# Substitutions in an antibody Fv directed at a VapC family toxin

The target was a type II toxin-antitoxin system VapC family toxin from Phyllobacteriaceae.

Target sequence: MIVDASAIVAFVMKEEGSGIYEPYLFSDTVPLFISAVNWWEVHARITRHDKPDVTRSLQFFQRGTRLKFVAVDKDQTNMAIEAFRRFGKGHHPAKLNLGDCFAYALAKVRNEPLLFKGNDFHHTDVRAAL

Starting Fv, with heavy (HC) and light (LC) chains each numbered sequentially: VH: QVQLQESGPGLVKPSETLSLTCTVSGFSSTDVIDHWVRQAPGKGLEWLGVIFGDVQTNYNTPFTSRLTISVDTSKNQFSLKLSSVTAADTAVYYCARRELRENPHWGQGTLVTVSS VL: EIVLTQSPDFQSVTPKEKVTITCRASQSVAEFLHWYQQKPDQSPKLLIKHATTLLSGIPSRFSGSGSGTDFTLTINSLEAEDAATYYCQQYGPRPLTFGQGTKLEIK

All structures and effects reported here came from computational prediction rather than measurement.

## 1. Mutant 1

With G to L at HC position 53, T to W at HC position 57 and H to F at LC position 50, predicted affinity stood far below that of the starting design, which remained the template. LC H50 had hydrogen-bonded to target T29, which a phenylalanine side chain cannot do. The mutant could not be placed reliably on the target, so the cause remained unresolved.

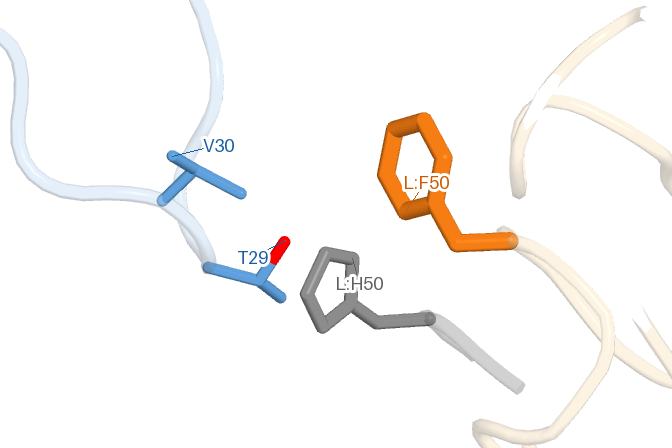
H to F at LC position 50 near target T29 and V30, with the old side chain gray, the new one orange and target residues blue. Dashes in these pictures mark polar contacts in a single prediction; only those that persist from model to model count as bonds in the text.

## 2. Mutant 2

Substituting D to K at HC position 54, R to Q at HC position 98 and F to Y at LC position 32 gave far worse predicted binding than the template. HC D54 had formed a salt bridge with target R56, so reversing its charge may have introduced repulsion. No dependable model of the complex emerged to support this, and the template was kept.

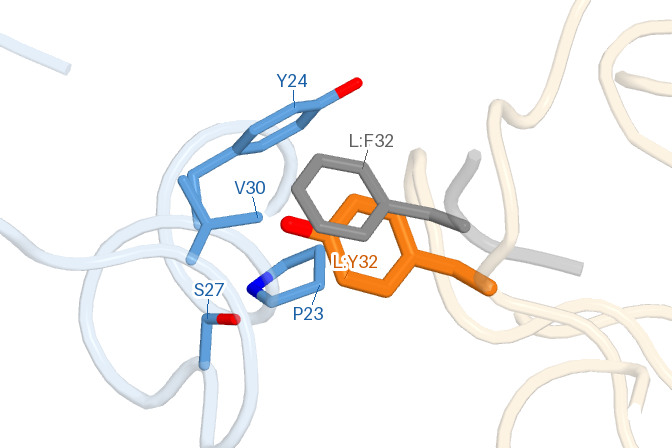
F to Y at LC position 32, with target P23, Y24, S27 and V30.

## 3. Mutant 3

Examined computationally, T to D at HC position 30, D to L at HC position 31 and F to H at LC position 32 appeared to improve binding, and this mutant became the template. The salt bridge to target R63 passed from HC position 31 to the new HC D30, while HC L31 lay against target F60, R63 and G64. This arrangement plausibly preserved the charge pair while covering more nonpolar surface. LC H32 touched target P23 and Y24, where phenylalanine had touched Y24 and V30. The individual contributions were not separated.

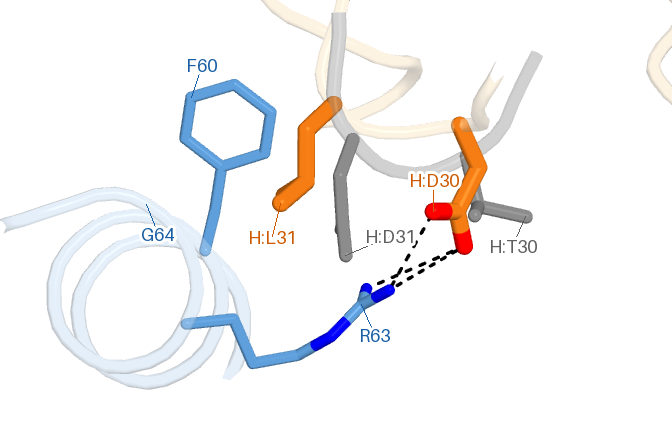
T to D at HC position 30 and D to L at HC position 31, with target F60, R63 and G64.

## 4. Mutant 4

Given Q to H at HC position 56, G to A at LC position 92 and P to I at LC position 93, the mutant was expected to fall short of the template and was set aside. HC H56 still rested on target F11 and K14 but lacked glutamine's hydrogen bond to the F11 backbone. LC I93 only grazed target I20, against which proline had packed. Either loss could have contributed.

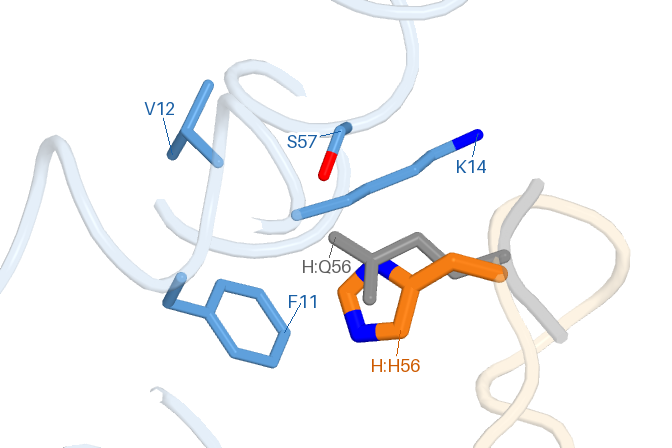
Q to H at HC position 56, with target F11, V12, K14 and S57.

## 5. Mutant 5

The predicted effect of V to H at HC position 55 and T to W at HC position 57 was a reduction in binding, leaving the template unchanged. Histidine met the same target residues as valine (R56, S57 and F60), although it may have suited them less well. HC W57 lost the backbone hydrogen bond that threonine had made to target K14, perhaps because its bulk shifted the loop.

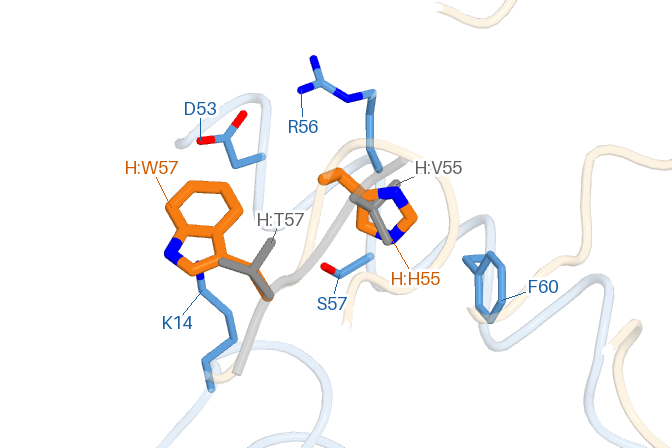
V to H at HC position 55 and T to W at HC position 57, with target K14, R56, S57 and F60.

## 6. Mutant 6

After L to Q at HC position 31 and H to Y at LC position 32, computed affinity stood below that of the template, and neither was retained. HC Q31 gained a hydrogen bond to the backbone of target G64 but gave up leucine's contact with target F60. Since LC Y32 kept histidine's neighbours, target P23 and Y24, lost hydrophobic packing seemed the likelier explanation.

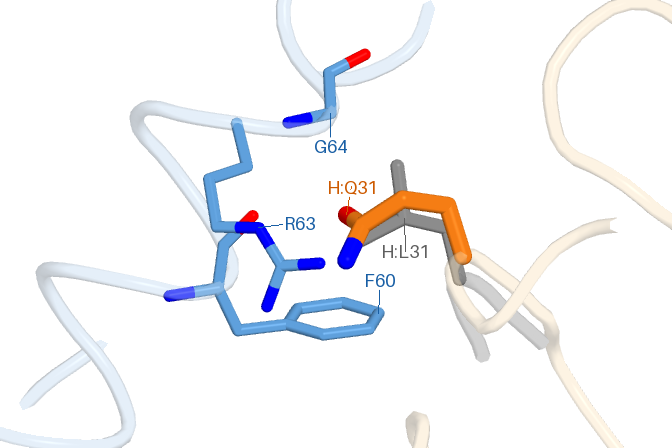
L to Q at HC position 31, with target F60, R63 and G64.

## 7. Mutant 7

Compared with the template, Q to G at HC position 56 and R to W at HC position 101 gave worse modelled binding and were not adopted. Tryptophan added contacts with target F26, S27 and T65 and removed a positive charge beside target R66. Glycine, however, gave up both the packing and the hydrogen bond at target F11, which may have outweighed any gain.

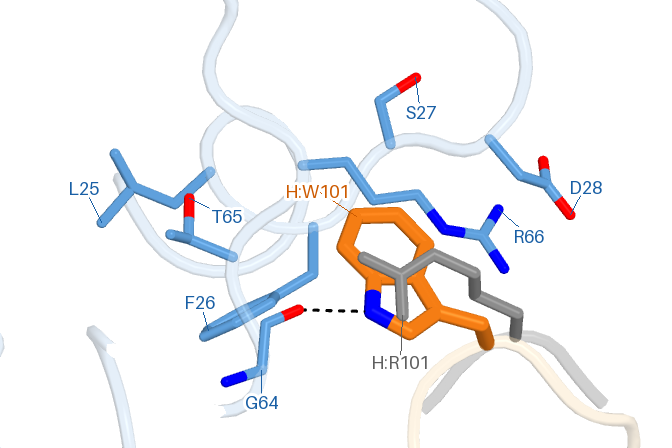
R to W at HC position 101, with target F26, S27, D28, G64, T65 and R66.

## 8. Mutant 8

In silico, N to H at HC position 58 and R to Q at HC position 101 appeared to strengthen binding, and both entered the template. HC Q101 kept arginine's hydrogen bond to the backbone of target G64 and added one to target R66, plausibly replacing repulsion with a favourable polar contact. HC H58 reached target K14, whereas asparagine had made no consistent contact. Elsewhere, LC K49 gained a salt bridge to target D28, and HC R98 lost one to target E22. Neither substitution could be credited alone.

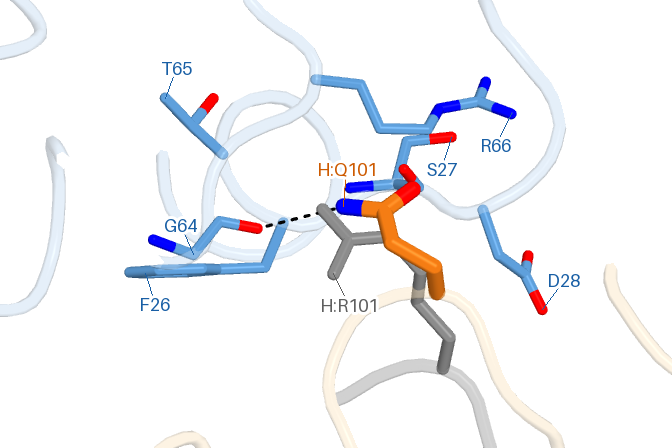
R to Q at HC position 101, with target D28, G64, T65 and R66.

## 9. Mutant 9

With L to V at HC position 100 and Y to F at LC position 91, the mutant was expected to bind about as well as the template, which was retained. The shorter HC V100 no longer reached target F60 but still met F26 and G64. LC F91 lay against target P23 as tyrosine had, suggesting that the hydroxyl mattered little.

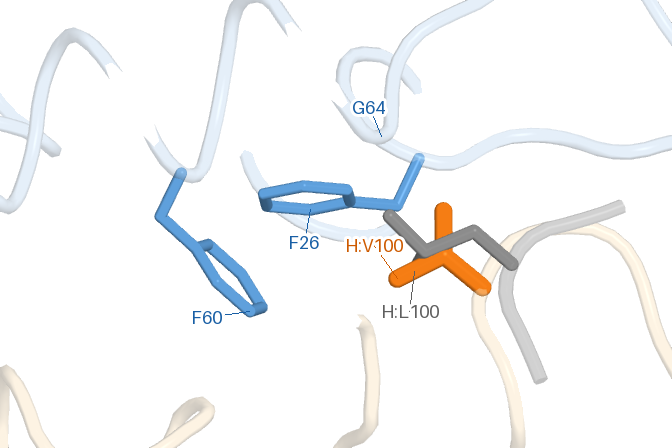
L to V at HC position 100, with target F26, F60 and G64.

## 10. Mutant 10

The computed effect of L to D at HC position 31, Q to N at HC position 56 and R to M at LC position 94 was a large reduction in binding, so the template stood. HC D31 paired with target R63, but HC D30 lost its own bridge, and leucine's packing on target F60 and G64 disappeared. HC N56 kept the hydrogen bond to target F11 but exchanged those to V12 and S57 for one to E22. Uncharged LC M94 lost arginine's salt bridge to target E22 and hydrogen bond to target S18. These losses probably compounded one another.

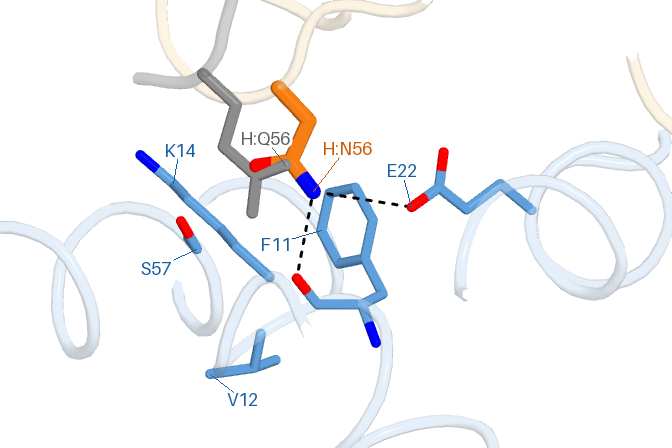
Q to N at HC position 56, with target F11, V12, K14, E22 and S57.

## 11. Mutant 11

Following N to D at HC position 103, P to I at HC position 104 and G to A at LC position 92, predicted affinity stood above that of the template, and all were carried forward. LC A92 packed against target P23, which glycine had only brushed, and LC H32 gained a hydrogen bond to target Y24. Closer packing may have helped, although the same alanine had been part of the less favourable mutant 4. The contacts suggested no benefit from the other substitutions: HC D103 sat near the like-charged target D28, and HC I104 had no persistent target partner.

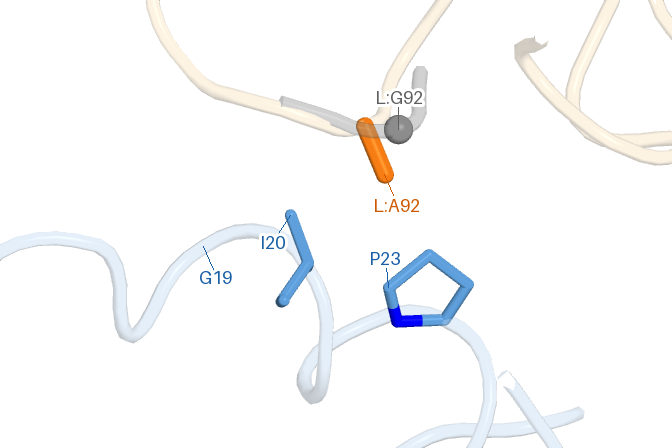
G to A at LC position 92, with target G19, I20 and P23.

## 12. Mutant 12

Relative to the template, L to I at HC position 31, V to E at HC position 55 and H to Y at HC position 58 gave far worse predicted binding and were discarded. HC I31 missed target F60, HC E55 lost valine's packing on target R56, S57 and F60, and HC Y58 scarcely reached target K14. The salt bridge from HC D54 to target R56 also broke. Reduced nonpolar coverage of target F60 was one plausible cause.

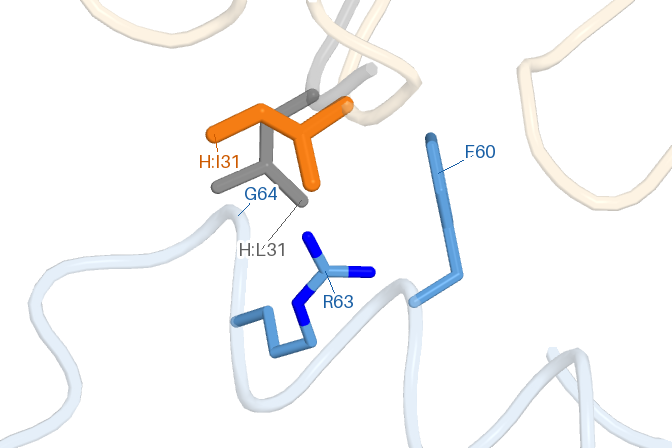
L to I at HC position 31, with target F60, R63 and G64.

## 13. Mutant 13

When modelled, G to S at HC position 53, L to A at HC position 100 and K to R at LC position 49 appeared to weaken binding greatly, and none was kept. HC S53 touched target F60, and LC R49 preserved the salt bridge to target D28. HC A100 lost both target F26 and F60, whereas valine in mutant 9 had kept F26. Alanine may therefore have been too small, although HC D30 also lost its salt bridge to target R63.

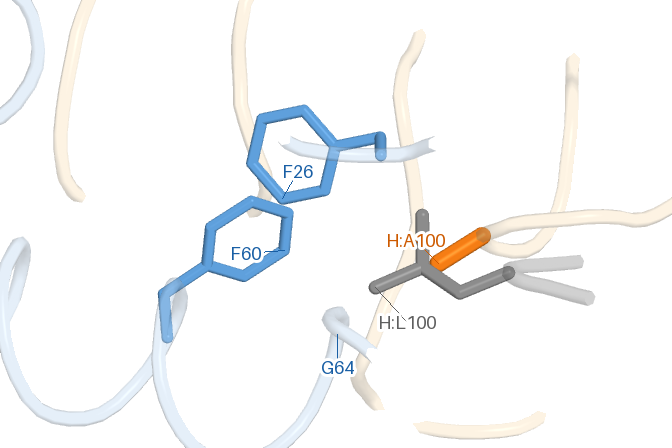
L to A at HC position 100, with target F26, F60 and G64.

## 14. Mutant 14

Given A to S at LC position 30 and L to Y at LC position 96, the mutant was expected roughly to equal the template and did not replace it. Serine, like alanine, only skimmed target Y24. LC Y96 formed a new hydrogen bond to target E22, while LC R94 lost contact with target G19, and these changes may have cancelled.

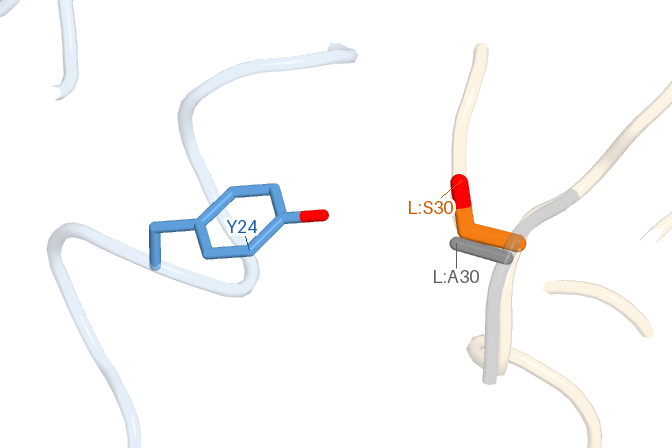
A to S at LC position 30, with target Y24.

## The final design and the target's preferences

Mutant 11 was the best design overall, with far better predicted binding than the starting Fv. It combined HC D30, L31, H58, Q101, D103 and I104 with LC H32 and A92.

Final sequence: VH: QVQLQESGPGLVKPSETLSLTCTVSGFSSDLVIDHWVRQAPGKGLEWLGVIFGDVQTHYNTPFTSRLTISVDTSKNQFSLKLSSVTAADTAVYYCARRELQEDIHWGQGTLVTVSS VL: EIVLTQSPDFQSVTPKEKVTITCRASQSVAEHLHWYQQKPDQSPKLLIKHATTLLSGIPSRFSGSGSGTDFTLTINSLEAEDAATYYCQQYAPRPLTFGQGTKLEIK

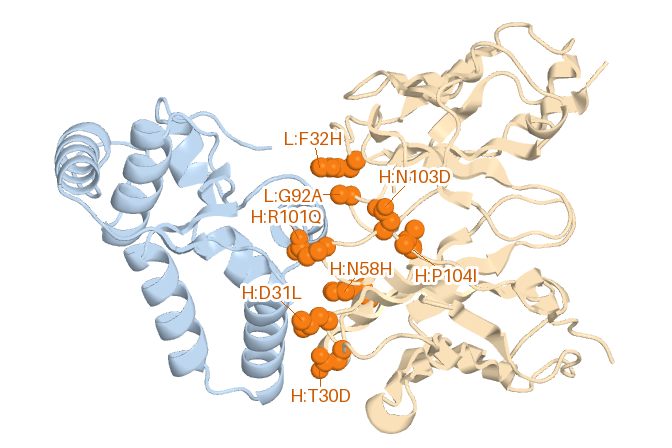
The final complex, with the target pale blue, the binder pale orange and side chains that differ from the start as orange spheres.

The predictions favoured a nonpolar centre, with HC L31, F52, V55 and L100 gathered around target F60, and HC F52 and L100 also covering target F26. Complementary charges bordered it: HC D30 and D54 faced target R63 and R56, while LC K49 and R94 faced target D28 and E22. Glutamine suited HC positions 56 and 101, hydrogen-bonding to target F11 and S57 from the former and G64 and R66 from the latter. HC H58 met target K14, and LC H32, Y91 and A92 covered target P23.

Because substitutions were tested in groups, the changes to avoid were inferred. The predictions disfavoured mutants that put polar side chains at HC positions 31 or 55, replaced HC Q56, shortened HC L100 to alanine, or disrupted the charge pairs of HC D54 or LC R94.